# Substitutions in a nanobody against a Roadblock/LC7 family protein

Our target was a Roadblock/LC7 family protein from Methanococcales, or possibly one domain of it: MGNRDLSNLIKRAYLQSLKGEREGDREEEVEAIRETIKSAKKIVVATNNEKKFKVIKNIISEICDAEIKMIDLDTKVADLSRMPAIAKGLIALDVEDADLYIARGRLGVPGSGSMLVIMDSKGRILTASLSESSAIHKESLERRIEKEVKDALRRVGL

Our starting binder was a nanobody of 120 residues: QVQLQESGGGLVQAGGSLRLSCAASGSISSIYWMGWYRQAPGKQRELVAHSISSGRTYYADSVKGRFTISRDNAKNTVYLQMNSLKPEDTAVYYCNADIGRPGPNYRSYWGQGTQVTVSS

Backbone model:
């Protein structure tokens, strides 16, 4: 038995919530997220932009030995959704088999800034990060993505 | 089933050096991921350096060029060489090692911590 089977930990946490016994996240739950990220064998990045892909790949390659590939599909249609970043991740989940899916896009309505999200093989959000709208922040896209990836990892102790 | 034991901490003057060791014992199949974290009083635990089995390494910006992570596979031991130490490096240092191959049998372990104190 894998002591940190993420699905079993989630079910236990949901049952605790239904019983009114949950008092916040437990350290073992965060550890399971770290293990899922570190042990990934294949990762798909939901962008067909090579410059964005390379920034994400360089940082993720420091964390694990996964094969990291760019999705072979334009995900721009996600911009028509309520949460484009999440929609891009779900599109990648639909068309690729991987242990992790990394997506970046608009957080919500135009002007809301950007979101980078890391999903597992079931589309569960393991971690995410936000950055401000480029209209009020003066950093290059590559630096913003670098910060977003690093922040998402730091949130779970990576 | 696996135990990690840190050693090598202590008191040192600013500018000095220390070498931390982390020895793994128990049912060791292979060490995939090994990292050092630190926690100063009143602060969150932070990743300092790590190494994965492919040979790739990571260092936090605050320690780049001063700290070096290395392994002795024969002894199941990982080291953190800390040079040019600063008072800001004062913390409890924790070893974290991931044992097994990526997949369902993969598991992380933690040591108990070793105190490093750097006086000015």
């Amino acid at each position: 038995m894998g002591n940190r089977d993420l699905s079993n930990l989630i079910k236990r946490a949901y049952l605790q919530s239904l019983k009114g016994e949950r008092e916040g996240d437990r350290e073992e739950e965060v550890e399971a997220i770290r293990e899922t990220i570190k042990s990934a064998k294949k990762i798909v990045v939901a962008t067909n932009n090579e410059k964005k892909f390379k920034v994400i790949k360089n940082i993720i390659s420091e964390i694990c030995d996964a094969e990291i590939k760019m999705i072979d599909l334009d995900t721009k249609v996600a911009d028509l959704s309520r949460m484009p970043a999440i929609a891009k991740g779900l599109i990648a989940l639909d068309v690729e088999d991987a242990d992790l899916y990394i997506a970046r896009g608009r957080l919500g309505v135009p002007g809301s800034g950007s979101m980078l999200v890391i999903m597992d093989s079931k589309g569960r959000i393991l971690t995410a990060s936000l950055s401000e709208s480029s209209a009020i922040h003066k950093e290059s896209l590559e630096r913003r993505i670098e910060k977003e990836v690093k922040d998402a990892l730091r949130r779970v102790g990576l | 089933q696996v135990q990690l034991q840190e050693s090598g901490g202590g008191l040192v003057q600013a500018g000095g050096s220390l070498r931390l060791s982390c020895a793994a014992s128990g049912s060791i199949s292979s060490i995939y991921w090994m990292g050092w974290y630190r926690q100063a009083p009143g602060k969150q635990r932070e990743l300092v350096a790590h190494s994965i089995s492919s040979g790739r390494t990571y260092y936090a910006d605050s320690v780049k060029g001063r700290f070096t992570i290395s392994r002795d596979n024969a002894k199941n031991t990982v080291y953190l060489q800390m040079n040019s130490l600063k008072p800001e490096d004062t913390a409890v240092y924790y070893c974290n090692a991931d044992i097994g191959r990526p997949g369902p049998n993969y598991r992380s372990y933690w040591g108990q911590g070793t105190q490093v104190t750097v006086s000015s």

Let's look first at the site, numbering each chain sequentially rather than by an antibody scheme. A helical stretch of the target presented E31, E35, K38 and S39 to the binder's CDR3 loop, which also reached the target's N-terminus. The binder's CDR2 lay along target residues S61 to D65, and its framework met target G157 and L158.

Every structure and outcome here was computed, and none was tested at the bench. A script chose the substitutions, making each mutant from the best design so far, which I'll call the current lead.

## P104D and S108N

Carrying P104D and S108N, both in CDR3, the predicted complex appeared far less stable than the current lead, our starting nanobody. Binder P104 had only grazed target G2. Binder S108 had been much busier, nestling against target E31 and E35 and hydrogen bonding to E31 through its side chain and to E35 through its backbone. The mutant could not be placed reliably on the target, and we can't divide the blame between its substitutions.

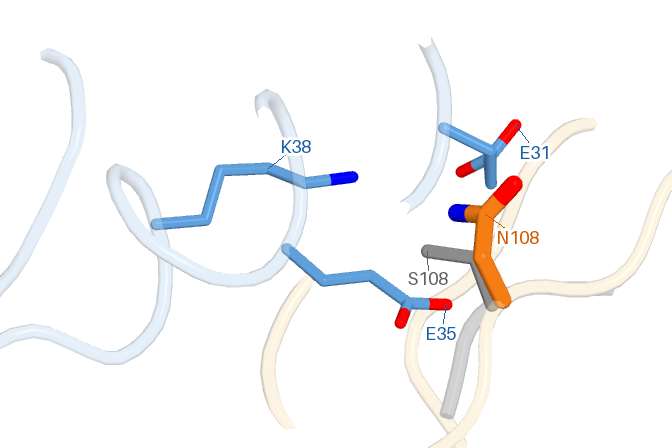
S108N is laid onto the lead's pose, with the old side chain in gray, the new one in orange and target E31, E35 and K38 in blue. Only one of the repeated predictions is pictured each time, with dashes for its possible hydrogen bonds; a bond that most other predictions lack is treated as absent in the text.

## Y32N

For Y32N, in CDR1, predicted binding was lower than the current lead's. The tyrosine had hydrogen bonded to the backbone of target K38 and D65. With the shorter asparagine, the binder adopted a different pose, in which this residue merely brushed target E31. The substitution was dropped.

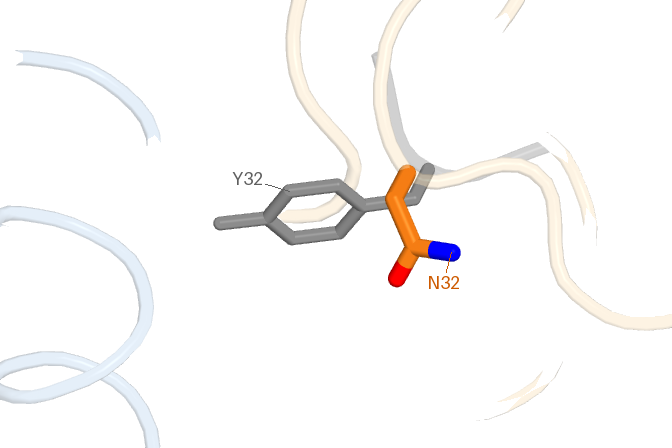
Y32N is shown with the old binder laid onto the new pose and no target residue close enough to draw.

## R107S and S108D

The binder with R107S and S108D was predicted to underperform the current lead by a wide margin. In CDR3, R107 had rested against target N3, near the like charge of target R4. No dependable pose emerged for the mutant. An aspartate at 108 might have been repelled by target E31 and E35, though losing the arginine could also have mattered.

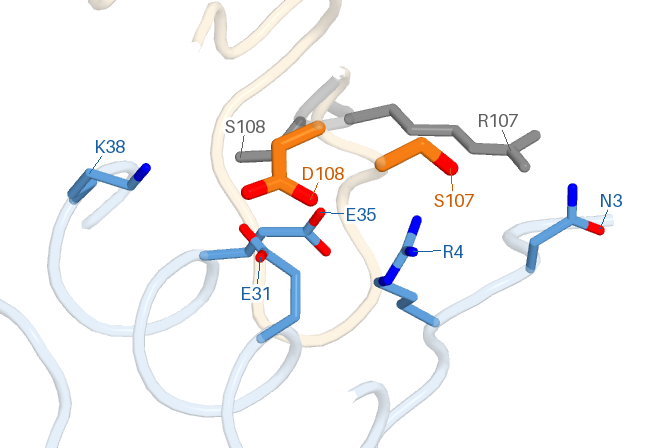
R107S and S108D are overlaid on the lead's pose beside target N3, R4, E31, E35 and K38.

## G103S and S108L

The computed verdict on G103S with S108L was a large loss of binding. Binder G103, also in CDR3, had made only glancing contact with target S39 and K41, and the mutant's placement was too uncertain to show new contacts. Leucine had no hydroxyl to offer target E31, while replacing glycine may have restricted the loop. Either could have contributed.

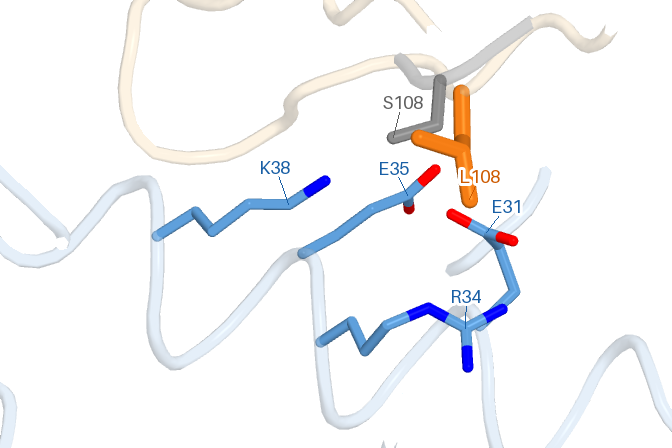
S108L is superimposed on the lead's pose near target E31, R34, E35 and K38.

## R56Y

The binder bearing R56Y was expected to engage the target far less tightly than the current lead did. This CDR2 arginine had lain against target S61 and hydrogen bonded to its backbone. Perhaps a stiff aromatic ring fitted poorly where a flexible, positive side chain had been, but there was no reliable pose against which to check that idea.

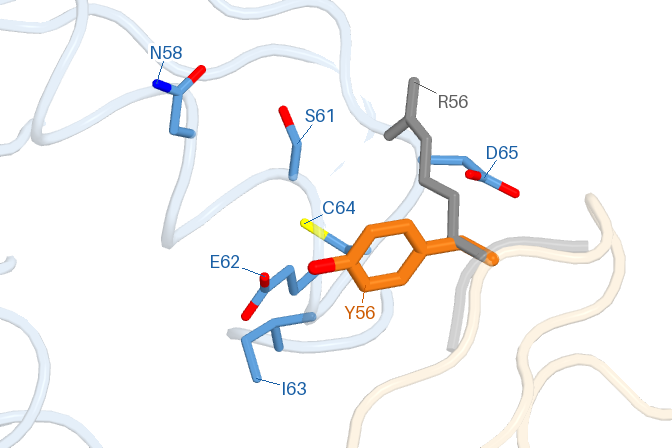
R56Y is laid onto the lead's pose alongside target N58 and S61 through D65.

## S108Q

S108Q appeared to impair predicted binding severely. Here the serine was replaced alone, so we can assign the loss to this position. Glutamine kept the ability to hydrogen bond, yet the mutant found no convincing position on the target. The close fit against target E31 and E35 probably required more than polarity alone.

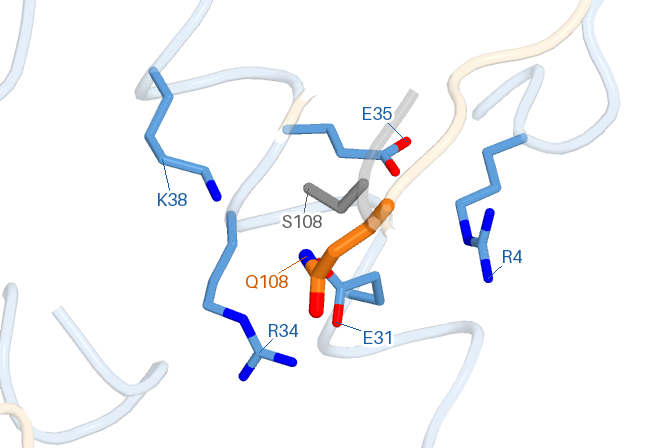
S108Q is overlaid on the lead's pose with target R4, E31, R34, E35 and K38.

## S108K

Carrying S108K, the modelled complex appeared much less stable than the current lead. You might have expected a lysine to pair well with target E31 and E35, but no trustworthy pose emerged. My inference is that opposite charge could not make up for losing the serine's compact hydrogen bonding geometry.

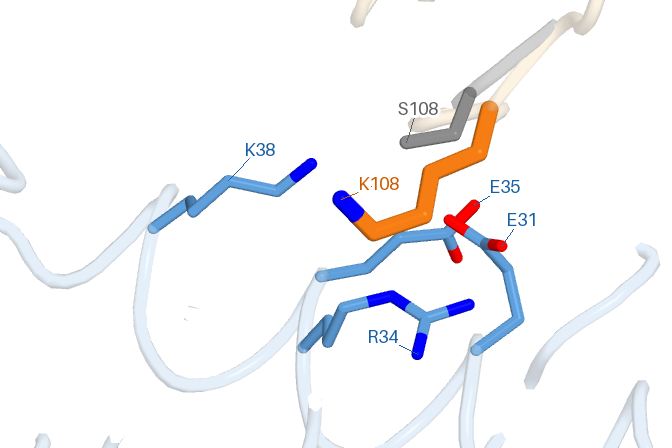
S108K is placed on the lead's pose among target E31, R34, E35 and K38.

## N96V and P104A

For N96V with P104A, computed binding was far lower than the current lead's. In CDR3, N96 had only skimmed target K38, as P104 had target G2, and the mutant could not be positioned with confidence. Such faint contacts don't explain the loss, although either residue might have helped shape the loop.

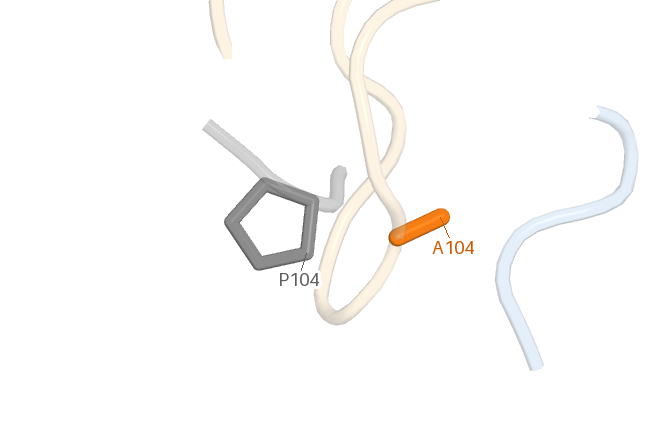
P104A is laid onto the lead's pose, with no target residue near enough to draw.

## Y58N and S108Y

The binder with Y58N and S108Y fell far short of the current lead in predicted binding. In CDR2, Y58 had hardly touched target E62, whereas the asparagine sat against it and formed a hydrogen bond. The tyrosine at 108 pressed against target R4, E31 and E35 and hydrogen bonded to R4 and E31, but the backbone bond to E35 was gone. That missing bond may have mattered. In any case, new contacts were no guarantee of a better design.

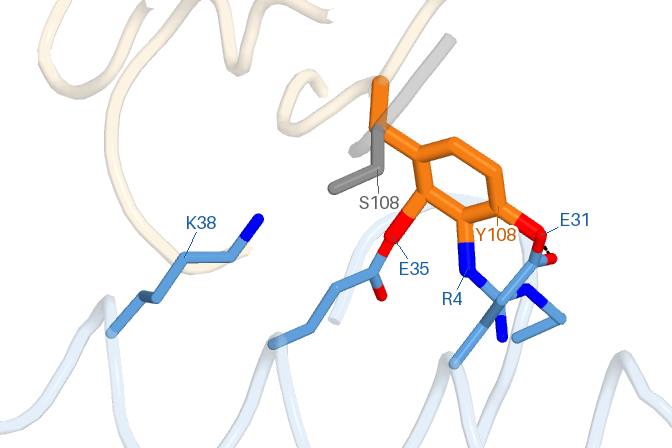
S108Y is shown with target R4, E31, E35 and K38.

## R107K

The prediction for R107K was a loss of binding. Lysine preserved the positive charge but held no lasting contact with the target, where arginine had leaned on target N3. This suggested that arginine's reach or its flat guanidinium group supplied something beyond charge.

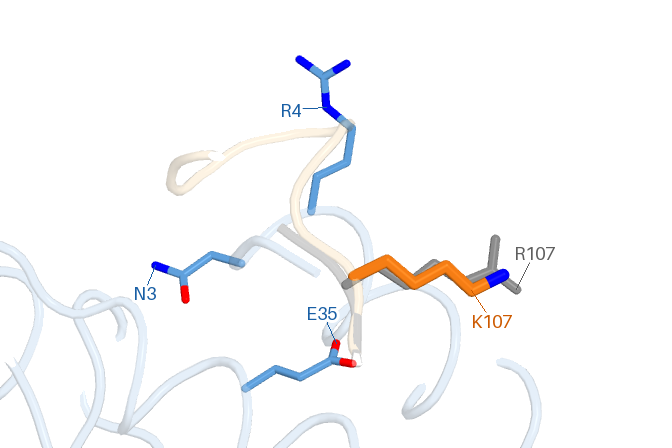
R107K is shown beside target N3, R4 and E35.

## R107D and S108A

The binder bearing R107D and S108A was predicted to engage the target much less tightly than the current lead did. In principle, aspartate could have attracted target R4, and alanine was small enough to fit beside target E31 and E35. But the pair removed both the arginine that met target N3 and the hydroxyl that bonded to E31, and no reliable pose remained. Their separate costs were unknown.

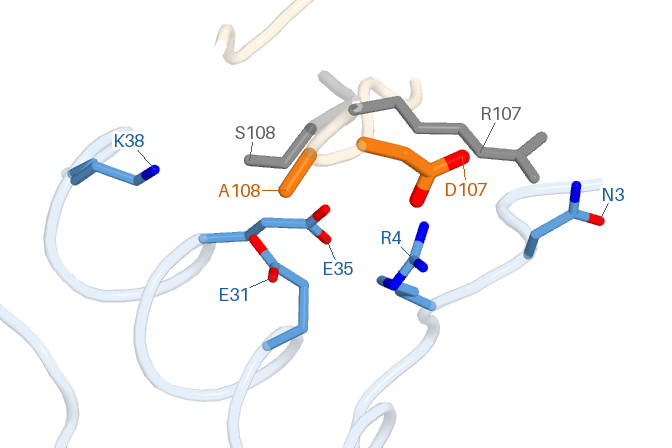
R107D and S108A are superimposed on the lead's pose near target N3, R4, E31, E35 and K38.

## R107I

R107I appeared to weaken modelled binding greatly. Isoleucine removed the like charge near target R4, yet left the binder without a well-defined placement. As with lysine, the simplest reading was that arginine's shape, and perhaps its contact with target N3, was hard to replace. The starting nanobody was still the current lead.

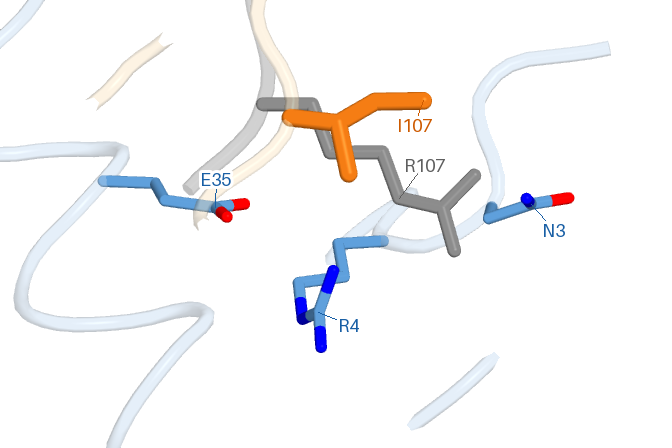
R107I is overlaid on the lead's pose next to target N3, R4 and E35.

## Y32A

Carrying Y32A, the predicted complex appeared more stable than the current lead, and this mutant took its place. The tyrosine's hydrogen bonds to the backbone of target K38 and D65 disappeared, and alanine made no persistent contact, so the contacts don't explain the gain. Removing bulk may have let neighboring residues settle. Since asparagine had fared worse here, however, simply being smaller than tyrosine was not enough.

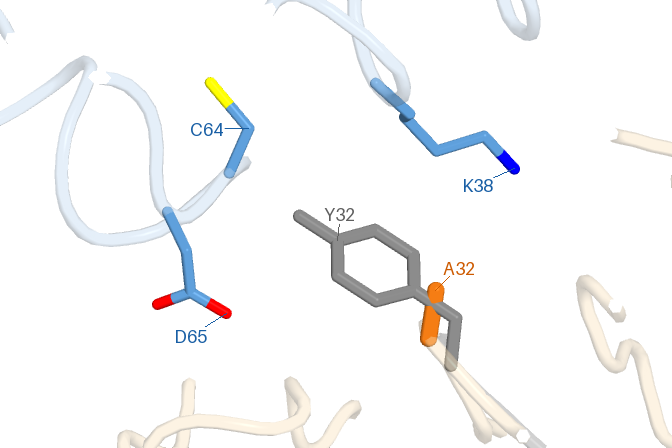
Y32A is shown with target K38, C64 and D65.

## R56K and Y58K

For R56K with Y58K, added on top of Y32A, predicted binding was higher, and this mutant became the current lead. Binder R56 had rested against target S61, which K56 only brushed. At binder position 58, a glancing contact with target E62 became close packing and a salt bridge, despite the like charge of target K150 nearby. That bridge was a plausible source of the gain, but neither substitution was tested alone.

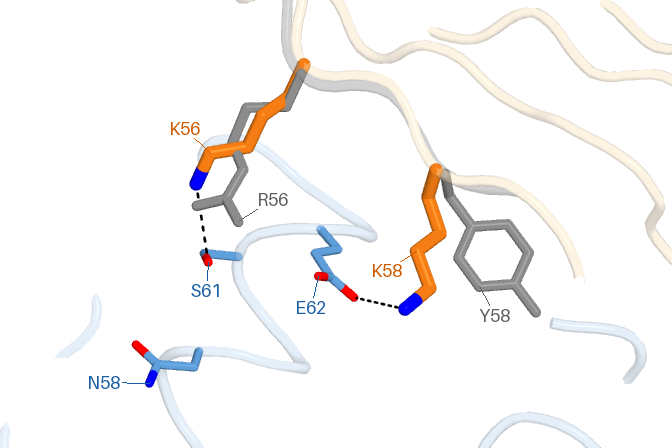
The binder's R56K and Y58K are shown with the target's N58, S61 and E62.

## S53R and K56N

The binder with S53R and K56N was predicted to underperform the current lead badly and was not kept. In CDR2, S53 had hydrogen bonded to target D65 through both side chain and backbone, while K56 had just grazed target S61. The mutant had no credible pose. Arginine may have been too large for the close fit at D65, although we can't exclude a cost from losing the charge at 56.

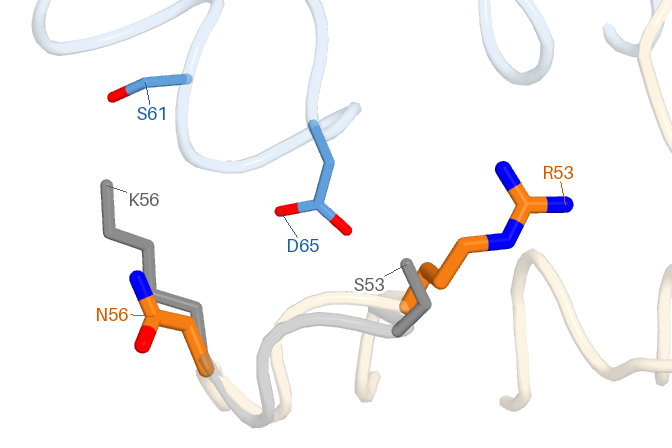
S53R and K56N are laid onto the lead's pose beside target S61 and D65.

## R107F and S108P

The computed verdict on R107F with S108P was a loss of binding, so the current lead stayed. In that lead, binder R107 lay against target R4, and S108 hydrogen bonded to both target E31 and E35. Phenylalanine kept no stable contact. Proline still touched both glutamates but, lacking a hydroxyl and a backbone NH, bonded to neither.

Elsewhere, binder P102 lost its contacts with target S39 and K41, and binder D98 came near the like charge of target E35, while binder R45 was no longer close to the like charge of target R34. The pair seemed to have shifted the interface beyond its own positions.

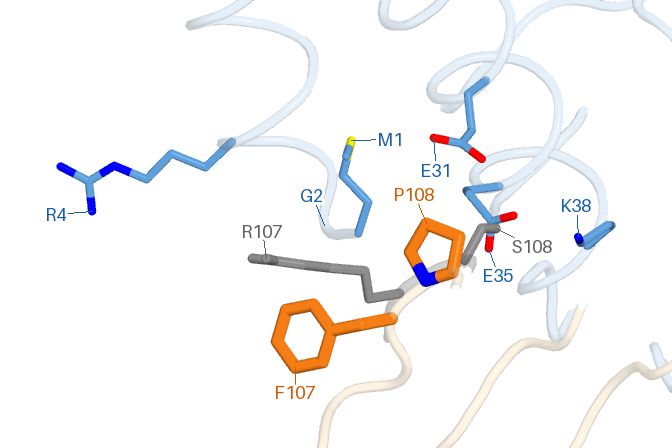
R107F and S108P are shown with target M1, G2, R4, E31, E35 and K38.

## The design with Y32A, R56K and Y58K

The best design overall carried Y32A, R56K and Y58K. Its predicted binding was far better than the starting nanobody's, and its interface was modelled with confidence.

Its sequence was: QVQLQESGGGLVQAGGSLRLSCAASGSISSIAWMGWYRQAPGKQRELVAHSISSGKTKYADSVKGRFTISRDNAKNTVYLQMNSLKPEDTAVYYCNADIGRPGPNYRSYWGQGTQVTVSS

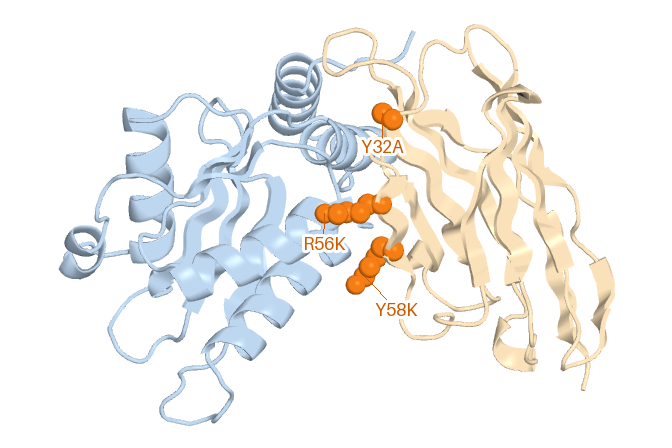
The whole final complex is shown with the target in pale blue, the binder in pale orange and the side chains that differ from the start as orange spheres.

So what did this target want? Along its helix, the predictions favored a binder serine at 108, hydrogen bonded to target E31 and E35. Around it, binder D98 formed a salt bridge with target K38, binder W110 bonded to target E31, and binder P102 and Y106 together covered target E35, S39 and K41. Binder W33 and L47 supplied hydrophobic contact with target L158, and binder Y37 bonded to the backbone of target G157. These supporting residues were never varied, so their importance was only inferred.

In CDR2, the predictions favored serines at 53 and 54 against target D65, beside the binder's H50 and I52, though of these only 53 was ever changed. They also favored lysines at 56 and 58 as a pair, the latter reaching target E62. Elsewhere in the binder, they preferred alanine at 32 and arginine at 107.

What they disfavored was asparagine at 32, tyrosine at 56, the pairs S53R with K56N and N96V with P104A, and every mutant that replaced R107 or S108. Against this target's acidic residues, the predictions favored keeping the short hydrogen bonding side chains already in place, and adding positive charge where an acid had been only loosely engaged.